# Reading an antibody interface on Gp65

An arginine stood on a strand of our target, Gp65 from Burkholderia, with a hydrophobic patch on one hand and aspartates on the other. Around that mixed surface we followed an antibody Fv through a series of mutants. Every structure and binding effect here was a computed estimate, and only experiments could confirm them.

The target sequence was: MSEIACIELSSVPEPLRAIAASRVDDVSGDRLVAFTGCPVIGREADHGEIEFSFPRGVDLRESFIDWMLYWGIPFRVFM

The starting antibody was: VH: QVQLVQSGAEVKKPGASVKVSCKASGYTLTYDGIHWVRQAPGQGLEWMGWIFPPFGHTNYAQKVQGRVTMTADTSTSTAYMDLRSLRSDDTAVYYCARWDGFLGLDVWGQGTTVTVSS VL: DIVMTQTPLSLSVTPGQPASISCKSSQSLSEFDSYNLLYWYLQKPGQPPQLLIYEVSRRFSGVPDRFSGSGSGTDFTLKISRVEAEDVGIYYCMQAFELPFTFGQGTKVEIK

A model of the two together, with the target as the first chain:
């Protein structure tokens, strides 16, 4: 079972939202989102949320959490 | 034109330290992760670590853990890699590269040759 | 660490002929089951690596369409449909699924 980290897009500071890159994945049809400085790619979910596959490796997970903490982005993790 | 411009070649003795600089040109180094990759003569590419400049978050490859410090000065758009207690097997070309969301390591510096010899 | 294994390690190619390079990872590079964090780089003689392909199959800006990437999971391939003199150099795959990022051993492509 994979862990999912979830954030509200509206909680991402405007400068990061304004320059975020996005594209539609050819296979899944998901809209993917890459935020500057974030080591993990997210996908758009329902209700204005962005979901990330929460890294299983300790180092990448820590880097991802630190990015969210630095920008003050609240997140929750679920299965 | 976006570029990463690195400091010049260094020749060092075993046990010394080297500090390589990596200056962003054509854009401001503010939020981009900067990665360091080295290449020993005739060998492949080896990731060394990275830094997130705004607050100095770093991860280092286990092989250099304890001997390397990566820093950044956003006011000068310059990242640094300081490698201490040099050994002959640290002889390599050292590259900096920026991480871009979907593109990964899309912009690389020209490389800095560090030679460690007795 | 994820081990990236390239084959062959060396290719000698007649100009205009195709080339194919395999890259295998020691574990799956899937994220959201829809894309892999797999990259291809070319290092021309005396130059830093340059990005060719990101996310398995997407060409970086300015990369000719004779370059194509494919694969999924643990098995990835770079193909050059018609090798040209400017394609000479060492090709590396790289994974960015976890830290440390790791590269294949490199495949040297030469013109014979």
């Amino acid at each position: 079972m994979s862990e999912i980290a979830c954030i509200e897009l509206s909680s991402v500071p405007e400068p990061l939202r304004a320059i975020a890159a996005s594209r539609v994945d050819d296979v899944s049809g998901d809209r993917l989102v890459a935020f500057t400085g974030c080591p993990v790619i997210g996908r758009e979910a329902d209700h204005g949320e962005i979901e990330f596959s929460f890294p299983r490796g300790v180092d990448l997970r820590e880097s991802f959490i630190d990015w969210m903490l630095y920008w003050g982005i609240p997140f929750r993790v679920f299965m | 034109q976006v570029q990463l411009v690195q400091s010049g070649a260094e020749v060092k003795k075993p046990g010394a330290s080297v500090k390589v600089s990596c200056k962003a040109s054509g854009y401001t180094l503010t939020y981009d992760g900067i990665h360091w990759v080295r290449q020993a003569p005739g060998q492949g590419l080896e990731w060394m670590g990275w830094i997130f400049p705004p607050f100095g978050h770093t991860n280092y490859a286990q092989k250099v853990q304890g001997r390397v410090t990566m820093t950044a000065d956003t006011s000068t758009s310059t990242a640094y890699m300081d490698l201490r207690s040099l050994r002959s097997d640290d002889t390599a070309v050292y590259y900096c590269a920026r991480w871009d969301g979907f593109l990964g390591l899309d912009v690389w510096g020209q490389g800095t040759t560090v030679t460690v010899s007795s | 660490d994820i081990v990236m294994t390239q084959t062959p390690l060396s290719l000698s190619v007649t100009p205009g002929q195709p080339a194919s390079i395999s890259c295998k990872s020691s574990q799956s590079l899937s994220e959201f089951d829809s894309y892999n964090l797999l990259y291809w780089y070319l290092q021309k003689p005396g130059q830093p690596p340059q990005l060719l392909i990101y996310e398995v199959s997407r060409r970086f800006s300015g990369v000719p369409d004779r370059f194509s990437g494919s694969g999924s999971g643990t098995d990835f391939t770079l193909k050059i449909s018609r090798v040209e003199a400017e394609d000479v150099g060492i090709y590396y795959c790289m994974q960015a699924f976890e830290l440390p990022f790791t590269f294949g051993q490199g495949t040297k492509v030469e013109i014979k």

I'll mark antibody residues HC for heavy chain and LC for light chain, numbered sequentially along each; unmarked residues belong to Gp65. At the outset, HC F102 lay against our arginine, R23, and the neighboring patch. CDR-H2 met the helix carrying S63, D66 and Y70, while CDR-L1 reached toward D25 and S53.

## 1. HC N59->L

HC N59->L made the antibody bind far worse in the prediction. The asparagine had hydrogen-bonded to S63, which a leucine side chain cannot do. That loss may have mattered, but the mutant could not be placed reliably on the target.

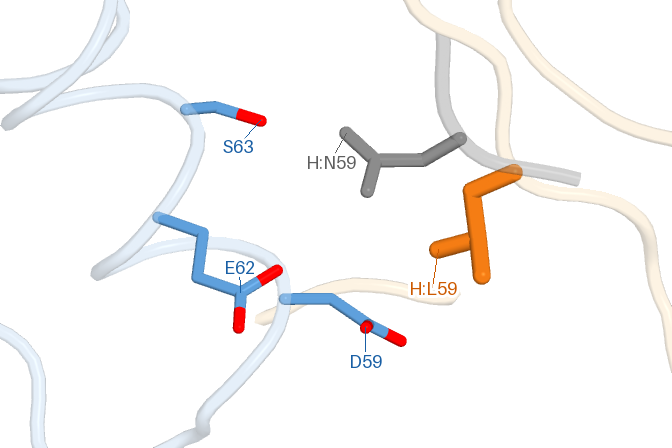
HC N59->L is shown near D59, E62 and S63, with the old side chain gray, the new one orange and target residues blue. These views use one predicted model apiece and draw its polar contacts as dashes; the text goes by what most predictions agree on, which may be fewer bonds.

## 2. HC F102->Y

For HC F102->Y, predicted affinity went sharply down. The phenylalanine had nestled among A21, S22, R23, L32, V33, A34 and I41. No trustworthy arrangement emerged for tyrosine, so I can only infer that this largely nonpolar spot had no place for a hydroxyl.

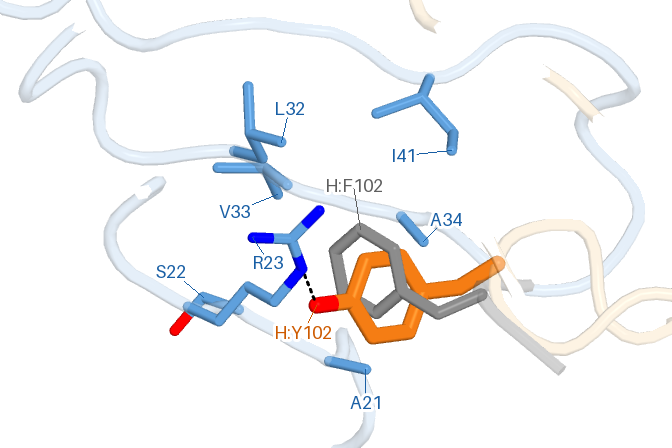
HC F102->Y is shown among A21, R23, L32, A34 and I41.

## 3. HC F102->W

Consider HC F102->W: relative to the running best, computed affinity was greatly lowered. Again the binding geometry was uncertain. With both larger aromatics faring badly, the patch around L32, A34 and I41 seemed sized for phenylalanine.

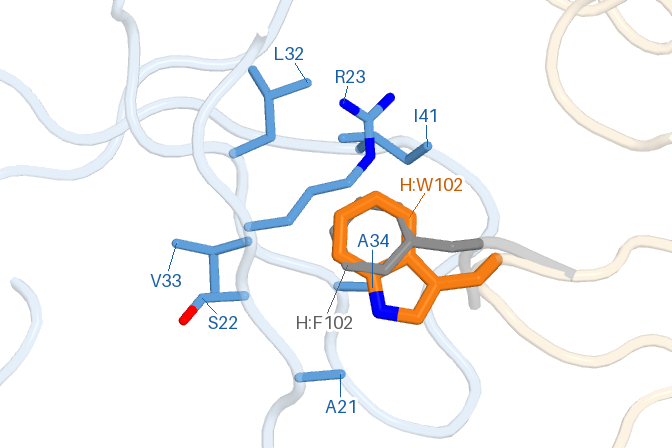
HC F102->W is shown among A21, R23, L32, A34 and I41.

## 4. HC F52->S and HC P54->L

Built into the running best, HC F52->S and HC P54->L greatly loosened modelled binding. The phenylalanine had rested against G37 and W67, and the proline against Y70. The mutant had no dependable placement, and neither change could be blamed alone.

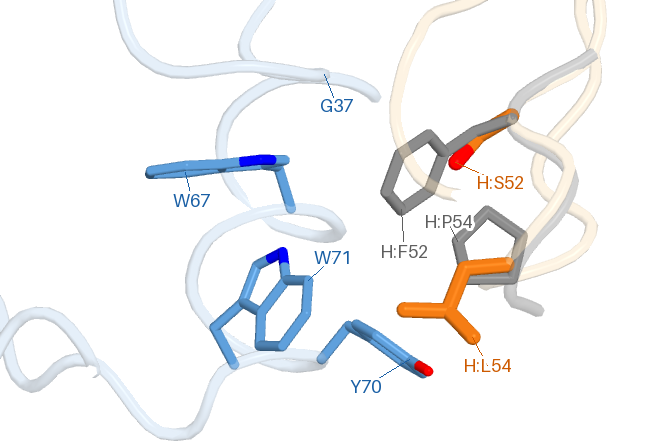
HC F52->S and HC P54->L are laid onto the earlier design's pose, beside G37, W67, Y70 and W71.

## 5. LC S34->T

LC S34->T was predicted to make the antibody bind better, and it entered the running best. Serine's hydrogen bond to D25 gave way to threonine's contact with V27, while LC F32 picked up G42. The added methyl group plausibly suited the nonpolar valine.

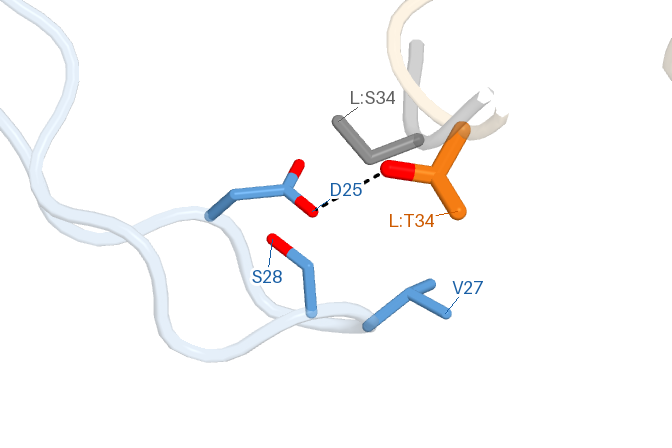
LC S34->T is shown beside D25, V27 and S28.

## 6. LC E31->K

With LC E31->K, expected affinity fell steeply. Both side chains touched S53, but other contacts shifted: LC T34 traded V27 for S28, LC F32 traded G42 for I4, and HC F52 lost W67. The positive charge may have unsettled the fit, although the local contact offered no explanation.

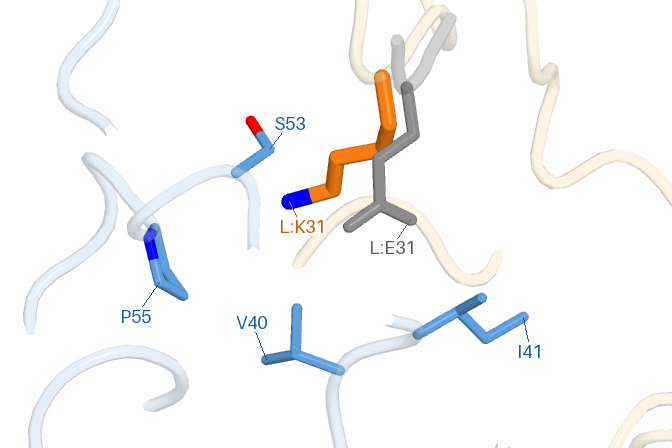
LC E31->K is shown with V40, I41, S53 and P55.

## 7. LC R58->Y

Take LC R58->Y, which lowered predicted affinity. The arginine had formed a salt bridge with D26, despite lying near the like-charged R23. Tyrosine touched and hydrogen-bonded to both, while LC T34 lost V27. Apparently those neutral bonds did not make up for the charge pair.

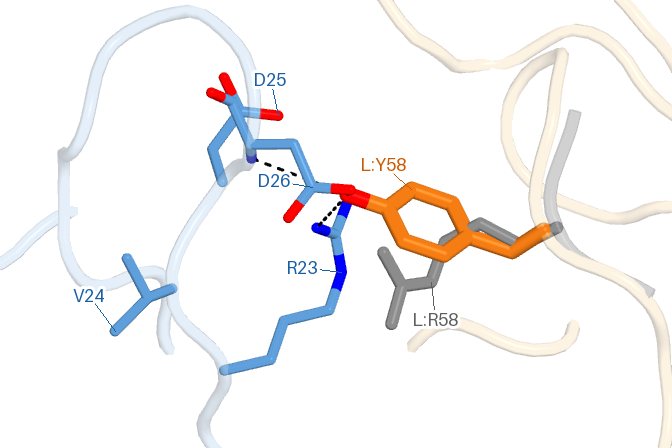
LC R58->Y is shown along R23, V24, D25 and D26.

## 8. HC H57->A

Introduced into the running best, HC H57->A weakened computed binding severely. Histidine had lain against E62, S63 and D66, hydrogen-bonding to S63 and D66. Alanine merely touched D66, suggesting that this polar helix face needed a partner with both reach and hydrogen-bonding groups.

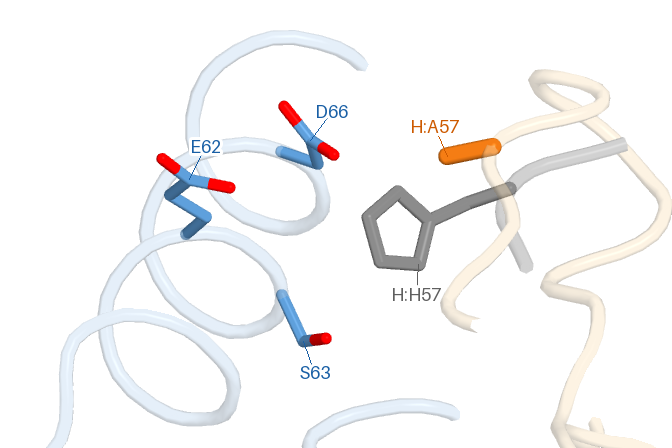
HC H57->A is shown facing E62, S63 and D66.

## 9. HC F52->N

HC F52->N made for better predicted binding and was carried forward alongside LC T34. The ring's packing against G37 and W67 was replaced by a hydrogen bond to the G37 backbone. Meanwhile HC F55 took up W67, and HC Y31 reached L16. Glycine leaves its backbone accessible, so a small amide probably suited this spot, with a neighboring ring covering the tryptophan.

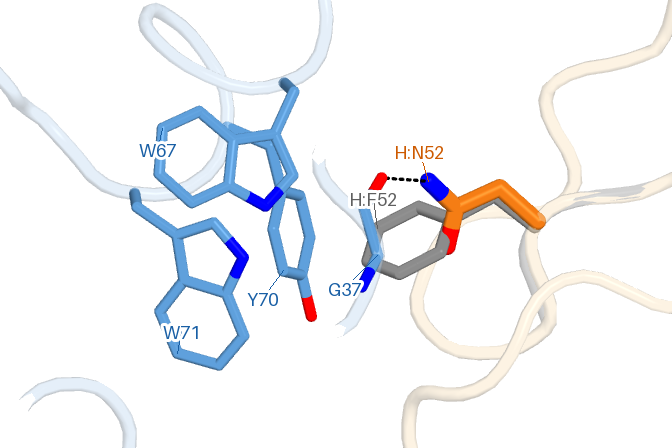
HC F52->N is shown with G37, W67, Y70 and W71.

## 10. HC G101->L

For HC G101->L, modelled affinity went far down. Glycine had only grazed A34 and I41, whereas leucine pressed against A34, P39, V40 and I41. Elsewhere, however, HC N59 switched its hydrogen bond from S63 to D59, HC H57 lost its packing against D66, and HC Y31 lost I19. The bulk may have displaced the heavy chain in this design.

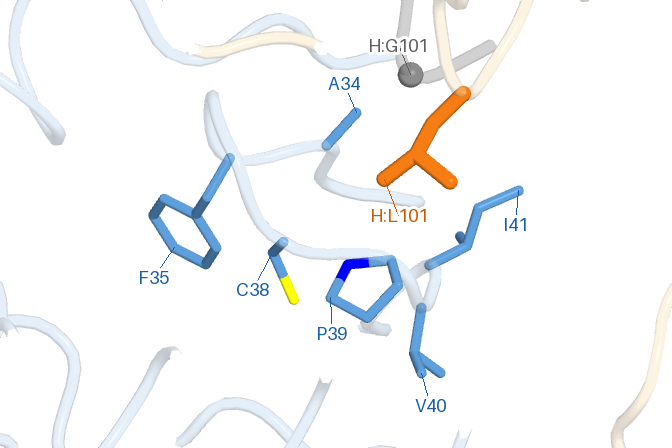
HC G101->L is shown near A34, P39, V40 and I41.

## 11. HC F55->W

Now consider HC F55->W: expected affinity dropped below that of the running best. Phenylalanine had spanned D66, W67 and Y70. Tryptophan kept the aromatic partners but lost D66, so the larger ring perhaps sat less well along the helix.

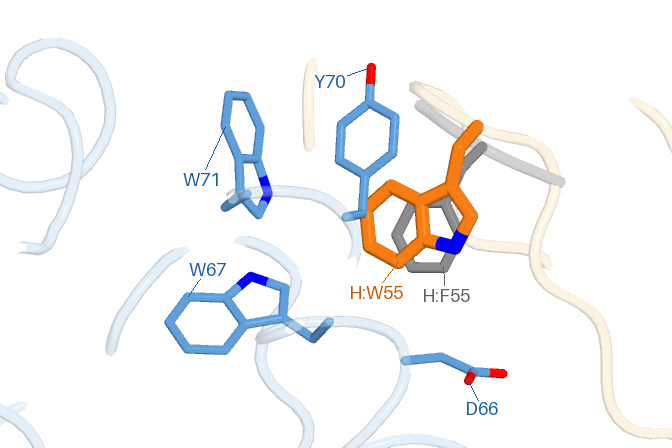
HC F55->W is shown against D66, W67, Y70 and W71.

## 12. HC F55->H and LC F32->K

Made together, HC F55->H and LC F32->K loosened predicted binding. Histidine gained a hydrogen bond to D66 and kept Y70, but gave up W67. Lysine only brushed S2 and S53, where phenylalanine had covered I4, F52 and S53. Lost aromatic packing at either position could have been responsible, and a new salt bridge from LC E31 to R56 did not rescue the mutant.

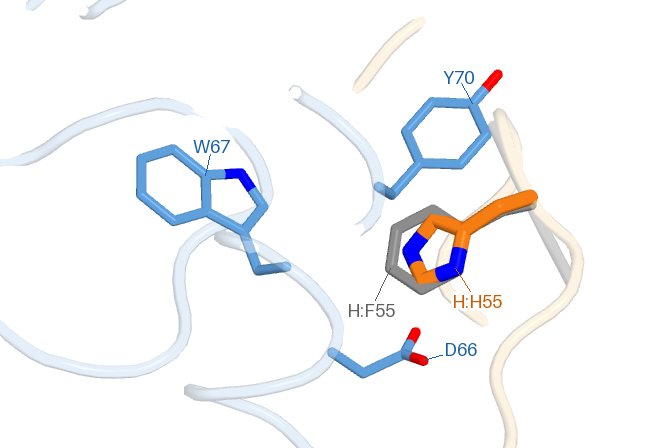
HC F55->H is shown against D66, W67 and Y70.

## 13. LC E31->Y

LC E31->Y made the antibody bind better in the model and joined the running best. Glutamate had scarcely reached S53; tyrosine lay against I41 and S53 and hydrogen-bonded to the backbone of each. HC W50 also gained P39. Unlike the earlier lysine, tyrosine offered a rigid ring with a neutral polar tip, which seemingly let it bridge these strands.

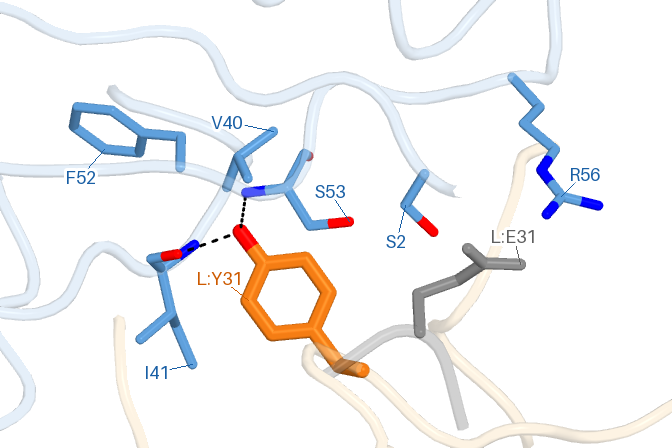
LC E31->Y is shown with V40, I41, F52 and S53.

## 14. HC G101->L

With HC G101->L on the updated running best, predicted affinity stayed about flat, and glycine was retained. Leucine again replaced glancing contacts with packing, now against A34 and C38 through I41, but nothing was lost elsewhere. Its earlier penalty thus seemed to depend on the surrounding design, and extra packing brought no gain in either setting.

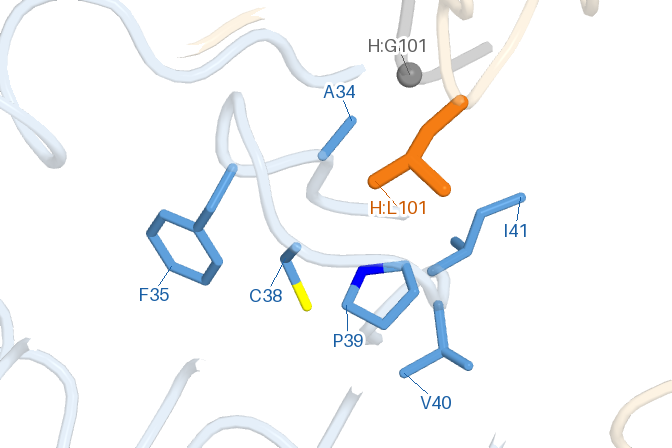
HC G101->L is shown near A34, C38, P39, V40 and I41.

## 15. LC S30->V

Take LC S30->V, which neither raised nor lowered computed affinity appreciably. Neither side chain kept up any contact with Gp65, which probably explained the indifference. Serine stayed.

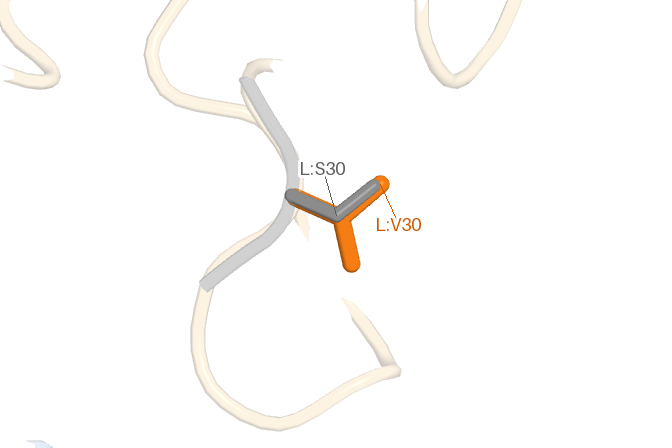
LC S30->V is shown with no target residue close enough to draw.

## 16. HC G33->F

Placed in the running best, HC G33->F roughly preserved modelled binding and was not kept. Glycine had made no lasting contact, while phenylalanine reached G37 and P39. The contacts did not reveal why that added packing earned nothing.

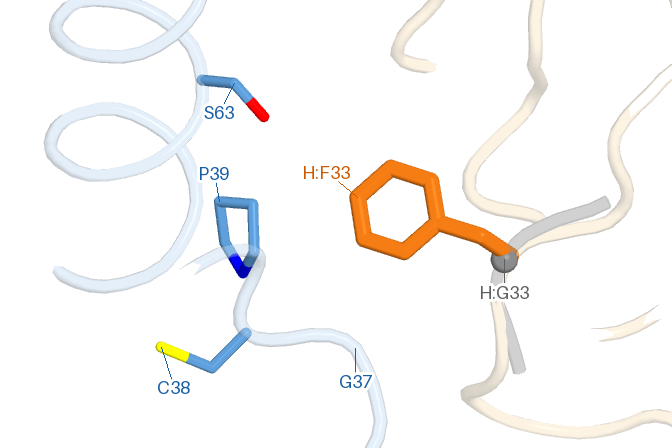
HC G33->F is shown with G37, C38, P39 and S63.

## 17. LC E55->D

LC E55->D was expected to make the antibody bind worse. Both acids formed a salt bridge with R23, but aspartate also sat near the negative D25. Repulsion was a plausible cost, although glutamate had approached D25 in some earlier designs too.

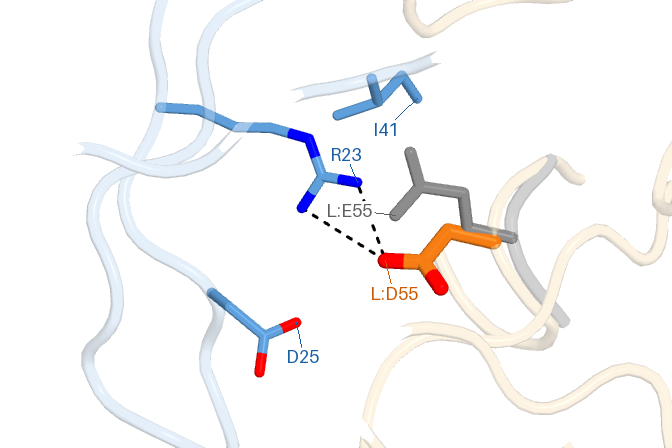
LC E55->D is shown with R23, D25 and I41.

## 18. LC Y35->I and LC E98->D

For LC Y35->I with LC E98->D, predicted affinity went up, and both changes were kept. Tyrosine had touched D25, D30 and L32 and hydrogen-bonded to S28 and D30; isoleucine retained only L32. At LC 98, glutamate had skimmed L60, and aspartate skimmed G57 and L60.

Nearby, LC T34 gained a hydrogen bond to D25 and contact with V27, while LC F32 exchanged I4 and E51 for G42. CDR-L1 may have settled more comfortably, but neither change was tested alone, so the credit went to the pair.

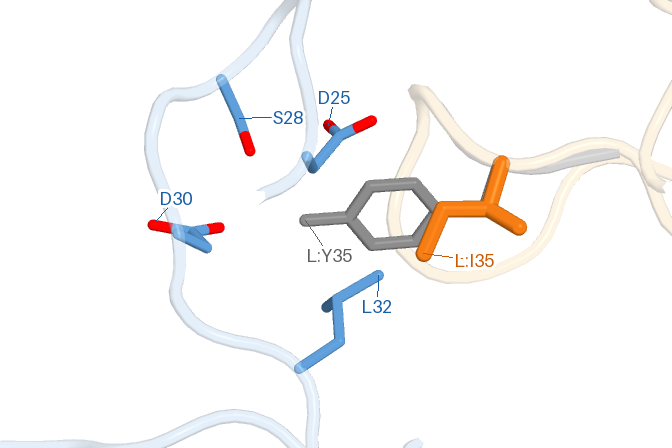
LC Y35->I is shown beside D25, S28, D30 and L32.

## The final design and what Gp65 asked of it

That mutant was the overall best. It carried HC F52->N, LC E31->Y, LC S34->T, LC Y35->I and LC E98->D, and it was predicted to bind far better than the start, with a confidently modelled interface.

Its sequence was: VH: QVQLVQSGAEVKKPGASVKVSCKASGYTLTYDGIHWVRQAPGQGLEWMGWINPPFGHTNYAQKVQGRVTMTADTSTSTAYMDLRSLRSDDTAVYYCARWDGFLGLDVWGQGTTVTVSS VL: DIVMTQTPLSLSVTPGQPASISCKSSQSLSYFDTINLLYWYLQKPGQPPQLLIYEVSRRFSGVPDRFSGSGSGTDFTLKISRVEAEDVGIYYCMQAFDLPFTFGQGTKVEIK

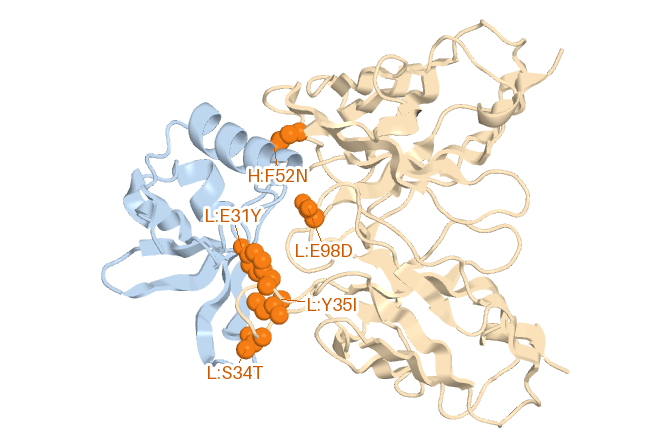
The whole final complex is shown with Gp65 pale blue, the antibody pale orange and the side chains that differ from the start as orange spheres.

So what should you take away? On the heavy chain, the predictions favored phenylalanine at HC 102 for the patch around L32, A34 and I41. Along the helix, they favored hydrogen-bonding partners, HC H57 for S63 and D66 and HC N59 for S63, with HC F55 covering W67 and Y70. A small amide at HC 52 suited the G37 backbone. HC Y31 and LC L99 also supplied packing, but were never varied.

On the light chain, the predictions favored tyrosine at LC 31 to bridge I41 and S53, and threonine at LC 34 beside D25 and V27. LC F32 stayed against F52 and S53, and LC I35 and LC D98 were favored as a pair. Charges were best matched by LC E55 opposite R23 and LC R58 opposite D26.

The predictions argued against larger rings at HC 102 or HC 55, nonpolar replacements at HC 57 or HC 59, lysine at LC 31, a shorter acid at LC 55 and tyrosine at LC 58. Adding bulk at HC G33 or HC G101 was at best neutral: on this surface, the models favored matched size and well-placed polar groups over simply touching more of the target.